# Substitutions in a nanobody against a Bacteroidota response regulator

The target is a response regulator from Bacteroidota: MKKVKILLVDDDTTYLFITKKILEQQQNVEQINTFMNGLEALTYLKEHSKEENNLPNILFLDLFMPIMDGWEFLDEFKEVKSNHLNKITIYICTSSISPHDVERAKNISSVSGYIIKPISKIKLVDILNQYIN

The starting nanobody, numbered sequentially along its chain, is: AVQLQASGGGFVQPGGSLRLSCAASGFTLSNNGMGWFRQAPGKEREFVSYIDTSGGTTYYADSVKGRFTISRDNSKNTVYLQMNSLRAEDTATYYCAKLFFLDDDFRESNFAYWGQGTQVTVSS

The predicted pose of the binder on its target:
């Protein structure tokens, strides 16, 4: 069974705690890293950009964060030249239903999908099941 | 620029087969769930089939179950729709698109990166 590595990037500590607890209960989850802003996440990804073993398979990215927000993260992320980073599935996971935010996200090729918070357990399990097969 | 290009349409007799291809440029298909839709003249665009990122989960509209098969080859950045036992009512422009809103249904509004489509005509 393939094991999944997950990165949660969000400044909401309640969301991180609940989401991490749900993910820890799943047998196919190998690793969960959490960061509270885009800069820490970006720094981590750059440090590991030349090897797959330490990179997440899935990144859940909030838009509204201190220091470096989700948009700034995505702008910097696309400038990092790494074939390994292109394999990461990035889901924007945010409370924003703004049509401007939605349209902006649709125009970012590194974004694999858009999830309106809160993420249900059912949705998290559905996402993870894509990696079992 | 991000682009999905559907191809492989054509004219076929009832009972025949066609294989459609959807090639992506500007993004990697392996990270994305993908769908096929079709639009007949005077009708709204309707869901045909969906495939998840790994190819392990697929969905089909009731009207095509057992006749159509969706597949993917991530090394070629391409998704396919094998259409067998074609009928006149399958005549439509076929479109591929990527899933954008992760929702429980496959509404047109949940998908993005719509291409030009490819015409399939089934006629005796």
């Amino acid at each position: 069974m393939k094991k999944v590595k997950i990165l949660l990037v969000d400044d909401d500590t309640t969301y991180l705690f609940i989401t991490k607890k749900i993910l820890e209960q799943q047998q196919n989850v190998e690793q969960i890293n959490t960061f509270m802003n885009g800069l820490e996440a970006l720094t981590y990804l750059k440090e590991h950009s030349k090897e797959e073993n330490n990179l997440p398979n899935i990144l859940f990215l909030d838009l509204f964060m201190p220091i470096m927000d989700g948009w700034e993260f995505l702008d910097e992320f696309k400038e990092v030249k790494s074939n390994h980073l292109n394999k990461i599935t990035i889901y924007i996971c945010t409370s924003s239903i703004s049509p401007h935010d939605v349209e902006r996200a649709k125009n970012i090729s590194s974004v694999s999908g858009y999830i309106i918070k809160p993420i249900s357990k059912i949705k998290l399990v559905d996402i993870l099941n894509q990696y079992i097969n | 620029a991000v682009q999905l290009q559907a191809s492989g349409g054509g004219f076929v007799q009832p009972g025949g087969s066609l294989r459609l291809s959807c090639a992506a440029s500007g993004f990697t298909l392996s990270n994305n769930g993908m769908g096929w839709f079709r639009q007949a003249p005077g009708k709204e665009r309707e869901f045909v089939s969906y495939i998840d990122t790994s190819g392990g989960t697929t969905y089909y509209a009731d009207s095509v179950k057992g006749r159509f098969t969706i597949s993917r080859d991530n090394s070629k950045n391409t998704v396919y729709l094998q259409m067998n036992s074609l009928r006149a009512e399958d005549t439509a422009t076929y479109y591929c698109a990527k899933l954008f809103f992760l929702d429980d249904d496959f509404r047109e509004s949940n998908f993005a990166y719509w291409g030009q489509g490819t015409q399939v005509t089934v006629s005796s």

All structures and binding outcomes here are computed predictions, untested by experiment.

## S54->D and K98->E

Would dropping the candidate with S54->D and K98->E mean missing a better binder? No, predicted binding declines, and the starting sequence remains the working design.

In the binder's CDR3, K98 hydrogen-bonds to the backbone of target V111 and S112. Glutamate cannot donate such bonds and finds no lasting partner. In CDR2, D54 gives up serine's bond to the target's Q130 backbone and only grazes N129. The pose shifts, and binder N31 loses its hydrogen bonds too. Either substitution could be responsible.

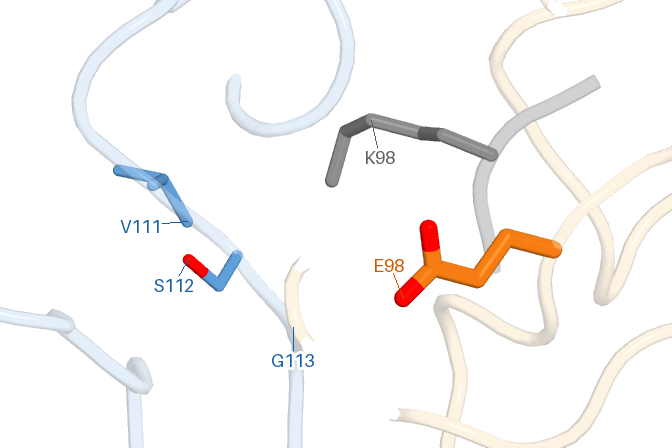
K98->E near target V111, S112 and G113, with the old side chain gray, the new one orange and target residues blue. Dashes in these pictures mark polar contacts in a single prediction; a bond that most other predictions lack is treated as absent in the text.

## T53->N and S54->E

Do T53->N and S54->E make the binder stick better? No, predicted binding stays roughly where it was, so neither is kept.

In CDR2, N53 retains the backbone bond to target Q130 but moves its side-chain bond to T89. Binder E54 trades a bond to the Q130 backbone for a salt bridge with target K2 and packing against Q130 and Y131. These gains may simply balance the losses.

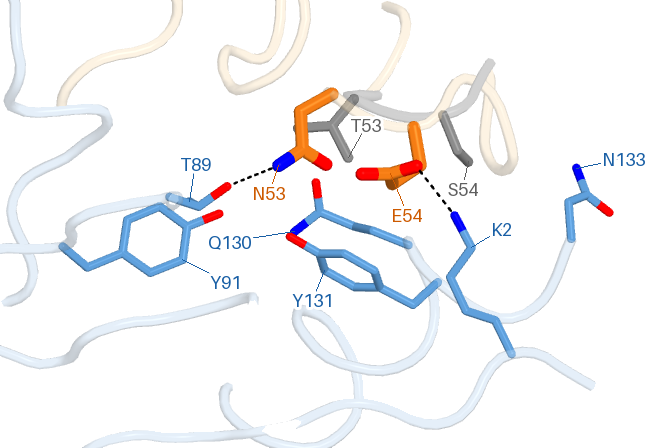
T53->N and S54->E with target K2, T89, Q130 and Y131.

## L102->Q and Y113->D

Which binds more strongly, the working design or a candidate with L102->Q and Y113->D? The working design is predicted to, and it stays.

Both positions lie in CDR3. Binder L102 rests against target Y91, G113, I115 and I127, a largely nonpolar patch. Glutamine keeps the main-chain bond to target Y114 and bonds to K123, but of that patch it touches only I115. Binder D113 loses tyrosine's bond to the target's K106 backbone. Both losses plausibly matter.

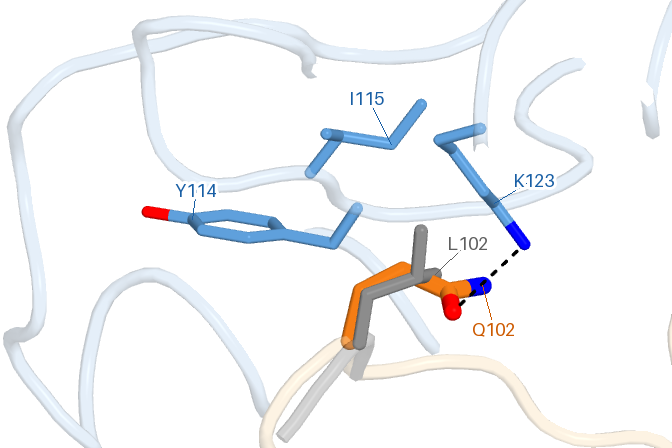
L102->Q with target Y114, I115 and K123, the old binder overlaid on the new pose.

## N31->K

If we pass over N31->K, do we miss a better binder? No, it is predicted to bind about the same, and the working design keeps N31.

At this CDR1 position, lysine does much of what asparagine does: it bonds to the backbone of target N86 and I88, lies against T89 and holds S112 through its own backbone. Only the packing against target K87 disappears, which fits so little change.

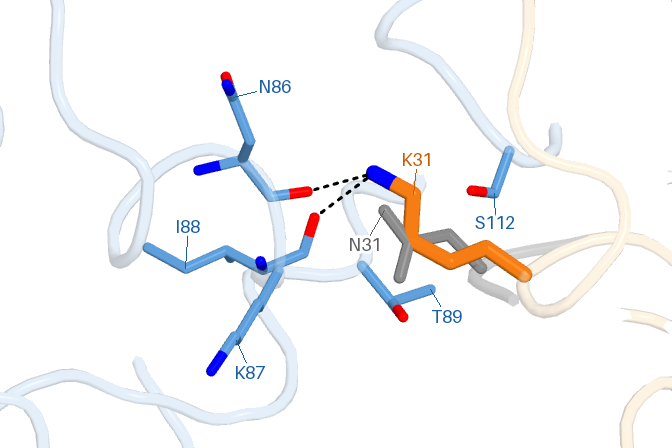
N31->K with target N86, K87, I88, T89 and S112.

## G33->R and F100->M

What about G33->R with F100->M: does the binder hold on more tightly? Yes, predicted binding improves, and this candidate becomes the working design.

G33 in CDR1 has no stable contact, whereas arginine reaches target Y91 and Q130 with hydrogen bonds and lies against Y91. In CDR3, the flexible M100 keeps phenylalanine's contacts with target A105 and K106 and its main-chain bond to Y114, while its packing moves from Y114 to V111 and G113.

Elsewhere, binder F101 gains target I116, though binder N31 loses its bonds to N86 and I88, and S54 its bond to Q130. Arginine's reach is an appealing explanation, but the substitutions arrive together and neither can take the credit alone.

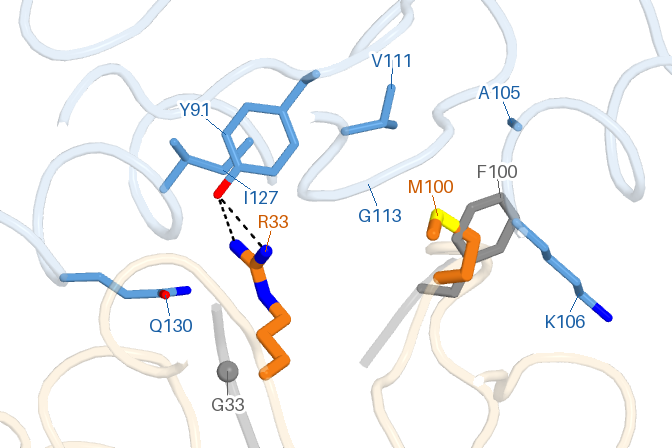
G33->R and F100->M with target Y91, A105, K106, V111, G113 and Q130.

## N31->E and L102->W

How does a candidate with N31->E and L102->W rank against the working design? Its predicted binding is far weaker, and it is set aside.

In the working design, N31 bonds to target T89 and S112, and L102 fits against target Y91, G113 and I115. The candidate cannot be placed reliably, so its contacts offer no explanation. Tryptophan may be too bulky, or glutamate ill suited to the nearby backbone carbonyls.

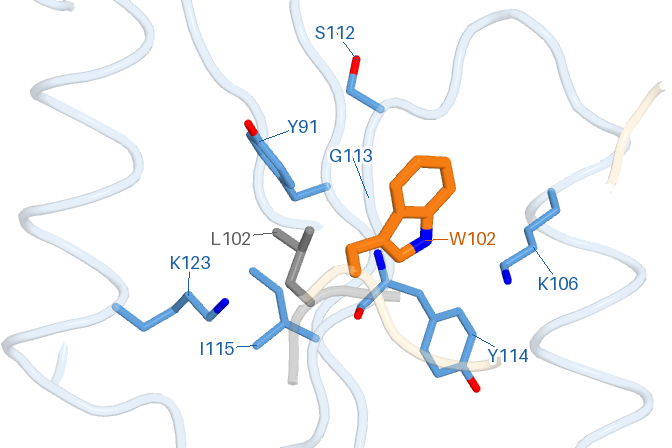
L102->W with target Y91, G113, Y114, I115 and K123.

## N31->K alongside R33 and M100

Would leaving out N31->K at this stage cost us a better binder? Yes, it is predicted to bind better, and it joins the working design.

Binder K31 restores the bonds to the backbone of target N86 and I88, while still touching T89 and bonding to S112. Earlier, asparagine already made those bonds, leaving lysine nothing to add. With R33 and M100 present it no longer does, and the longer side chain probably bridges the gap. A substitution's value can depend on the rest of the binder.

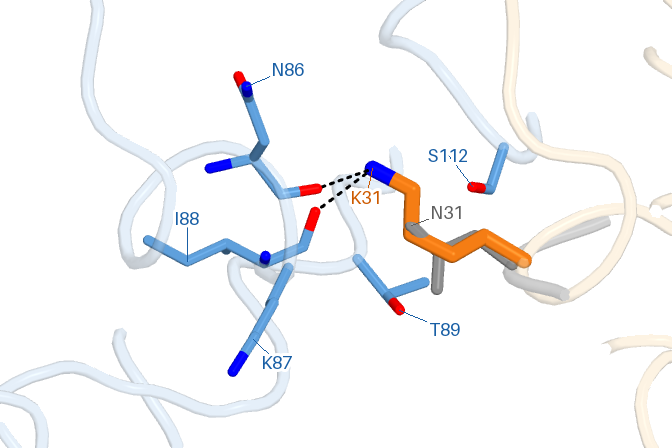
N31->K beside target N86, K87, I88, T89 and S112.

## S54->T and L102->Y

Would you expect S54->T and L102->Y to strengthen binding? They make predicted binding much worse, so neither is carried forward.

Binder T54 touches target Q130 and N133 just as serine does. Y102 still lies against target Y91 and I115 and adds hydrogen bonds to D126 and Q130, but binder R33 loses its hold on Y91 and Q130. The larger ring may be crowding arginine out, although threonine's share is not separated.

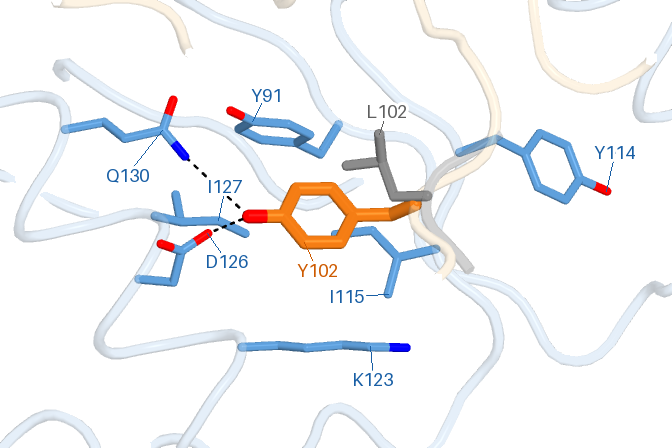
L102->Y with target Y91, I115, K123, D126, I127 and Q130.

## L102->F and Y113->L

Set L102->F with Y113->L against the working design: which binds more strongly? The prediction favors the working design, which stands.

Binder F102 spreads onto target K123 and I127 but loses the main-chain bond to Y114, and R33 again parts from target Y91 and Q130. Phenylalanine has no hydroxyl, so ring bulk looks like the common problem. Meanwhile, binder L113 cannot replace tyrosine's bonds to the backbone of target K106 and S109, which may also contribute.

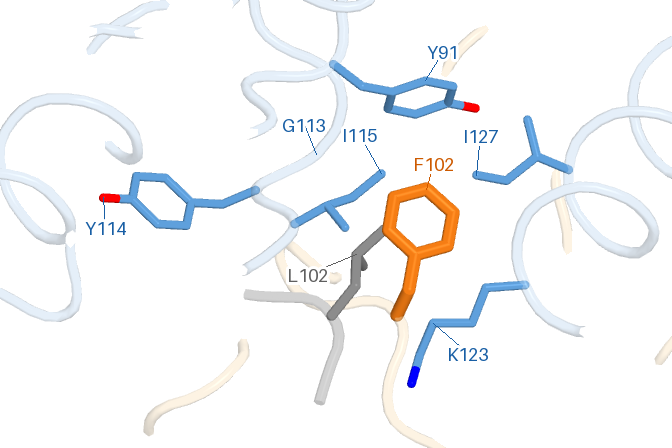
L102->F with target Y91, G113, Y114, I115, K123 and I127.

## K31->Q and Y113->E

Suppose we drop K31->Q with Y113->E: is a better binder lost? No, predicted binding falls, and the working design is unchanged.

Binder Q31 still bonds to the target backbone from N86 to I88, though it leaves T89. E113 merely brushes target K106 through S109, where tyrosine makes hydrogen bonds. Binder M100 also loses target A105, and binder D104 its salt bridge with K123. The contacts point more toward position 113, without isolating it.

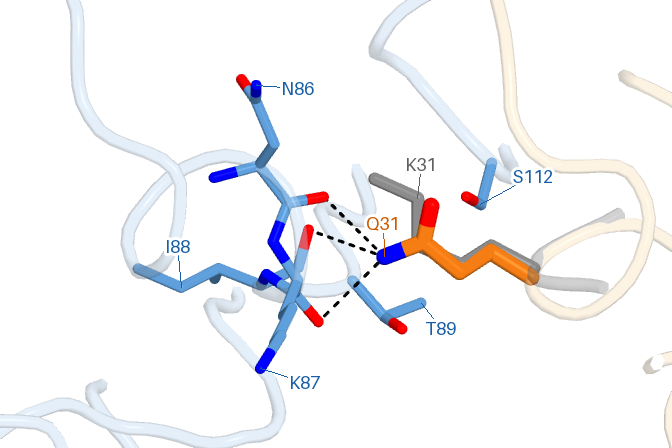
K31->Q with target N86, K87, I88, T89 and S112.

## K98->F

Does K98->F help the binder stick? No, predicted binding is far worse, and lysine stays.

Binder K98 donates hydrogen bonds to the backbone of target S109 and V111. With phenylalanine, no trustworthy pose emerges, so there are no new contacts to read. A rigid nonpolar ring presumably cannot serve carbonyls that accept bonds from a slender, charged side chain.

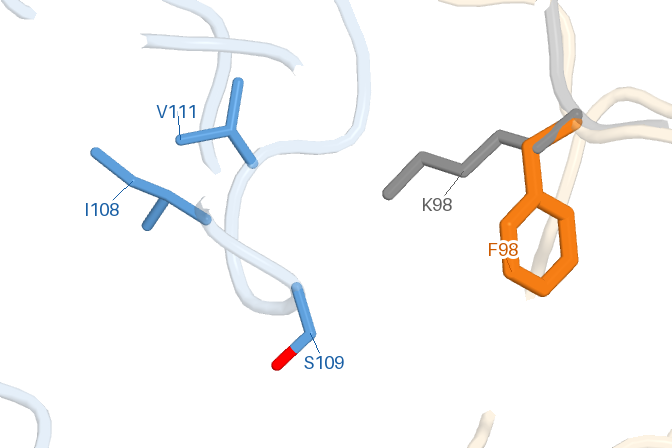
K98->F with target I108, S109 and V111, the candidate overlaid on the earlier design's pose.

## R33->H and D52->N

Which ranks higher, R33->H with D52->N or the working design? The working design is predicted to bind far more strongly and is retained.

Binder H33 keeps a hydrogen bond to target Y91 but loses arginine's packing there and its bond to Q130, perhaps for lack of reach. In CDR2, N52 touches target Q130 as aspartate does. That similarity does not clear it, because the substitution also removes a charge.

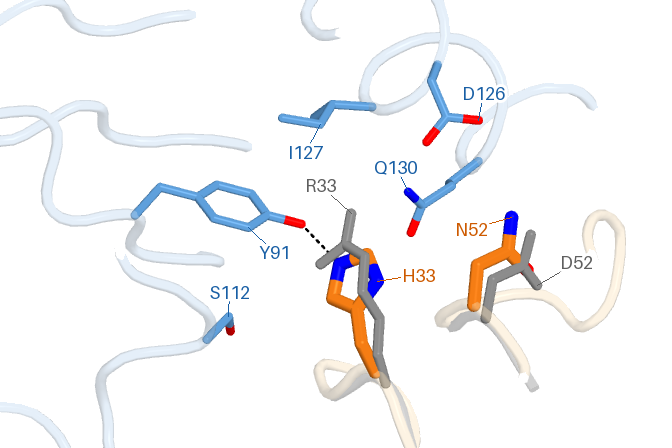
R33->H and D52->N with target Y91, D126, I127 and Q130.

## D52->G

Would discarding D52->G mean overlooking a better binder? No, predicted binding drops sharply, so aspartate remains.

Binder D52 rests against target Q130, which glycine hardly reaches, while binder T53 gains a bond to the Q130 backbone. These small changes do not explain so large a decline. Aspartate might help shape CDR2 or position the binder's R33, but that is conjecture.

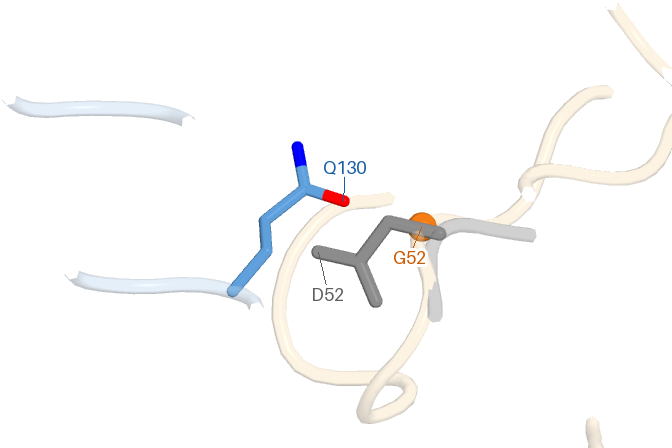
D52->G with target Q130.

## F101->L

Does F101->L give the binder a firmer grip? Yes, predicted binding improves, and leucine enters the working design.

At this CDR3 position, both side chains lie against target V102, Y114 and I116, so the contacts alone do not account for the gain. Leucine preserves the nonpolar character and, being smaller, may settle more comfortably on the same surface.

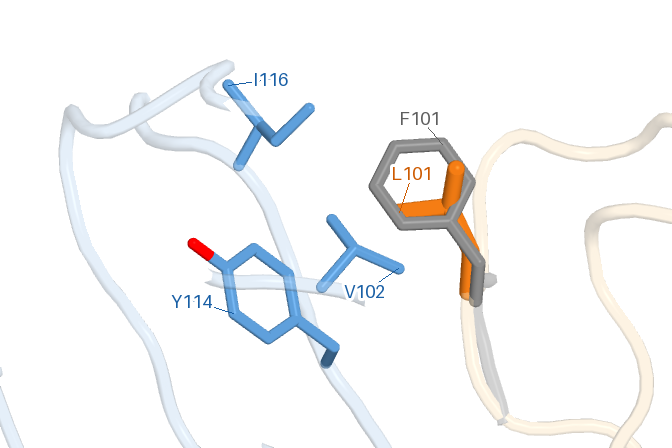
F101->L with target V102, Y114 and I116.

## D52->Y and K98->H

Between the working design and a candidate with D52->Y and K98->H, which binds more strongly? The working design does, by a wide predicted margin, and neither substitution is kept.

Binder Y52 stays against target Q130 and adds a bond to Y91, while H98 bonds to the backbone of target S112 instead of V111. Binder N32 gains contact with S112, but T53 loses its bonds to target Q130 and L101 leaves V102. The new rings may disturb their neighbors, though their effects cannot be separated.

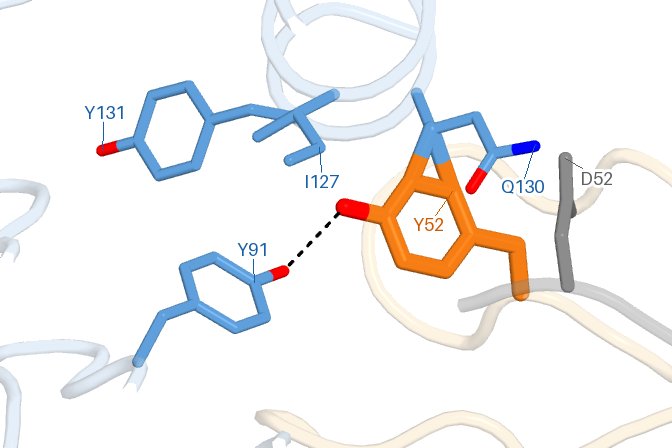
D52->Y with target Y91, I127, Q130 and Y131.

## What this target wants from a binder

The best design overall carries N31->K, G33->R, F100->M and F101->L. It is predicted to bind far better than the start, with a confidently modelled interface.

Its sequence is: AVQLQASGGGFVQPGGSLRLSCAASGFTLSKNRMGWFRQAPGKEREFVSYIDTSGGTTYYADSVKGRFTISRDNSKNTVYLQMNSLRAEDTATYYCAKLMLLDDDFRESNFAYWGQGTQVTVSS

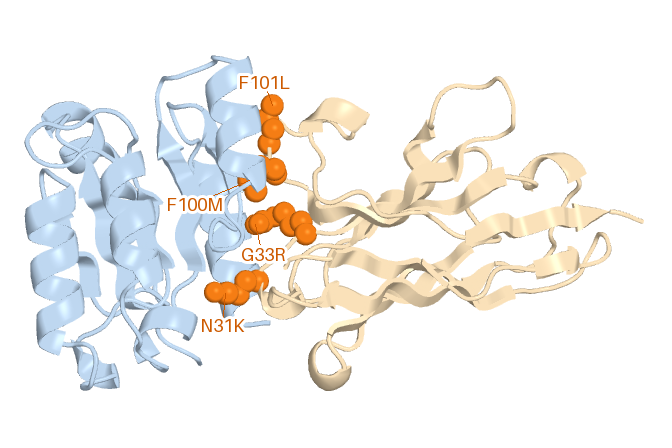
The whole final complex, with the target pale blue, the binder pale orange and side chains that differ from the start as orange spheres.

The predictions favor a nonpolar CDR3 core of moderate size. Binder M100, L101 and L102 cover the target's G113 to I116 strand and its neighbors, with positions 100 and 102 making main-chain bonds to Y114.

Around that core, they favor long hydrogen-bond donors. Binder K31, K98 and Y113 reach the target backbone, and R33 engages target Y91 and Q130. Binder T53 also bonds to Q130, and D104 pairs with target K123. Aspartate is preferred at binder position 52 despite the like charge of nearby target D126.

The predictions argue most directly against phenylalanine at binder position 98 and glycine at 52. On the weaker evidence of paired substitutions, they also disfavor aromatic residues or glutamine at 102, histidine at 33 or 98, asparagine or tyrosine at 52, leucine at 113, and acidic side chains at 31, 98 or 113, where the target's backbone appears to want a donor.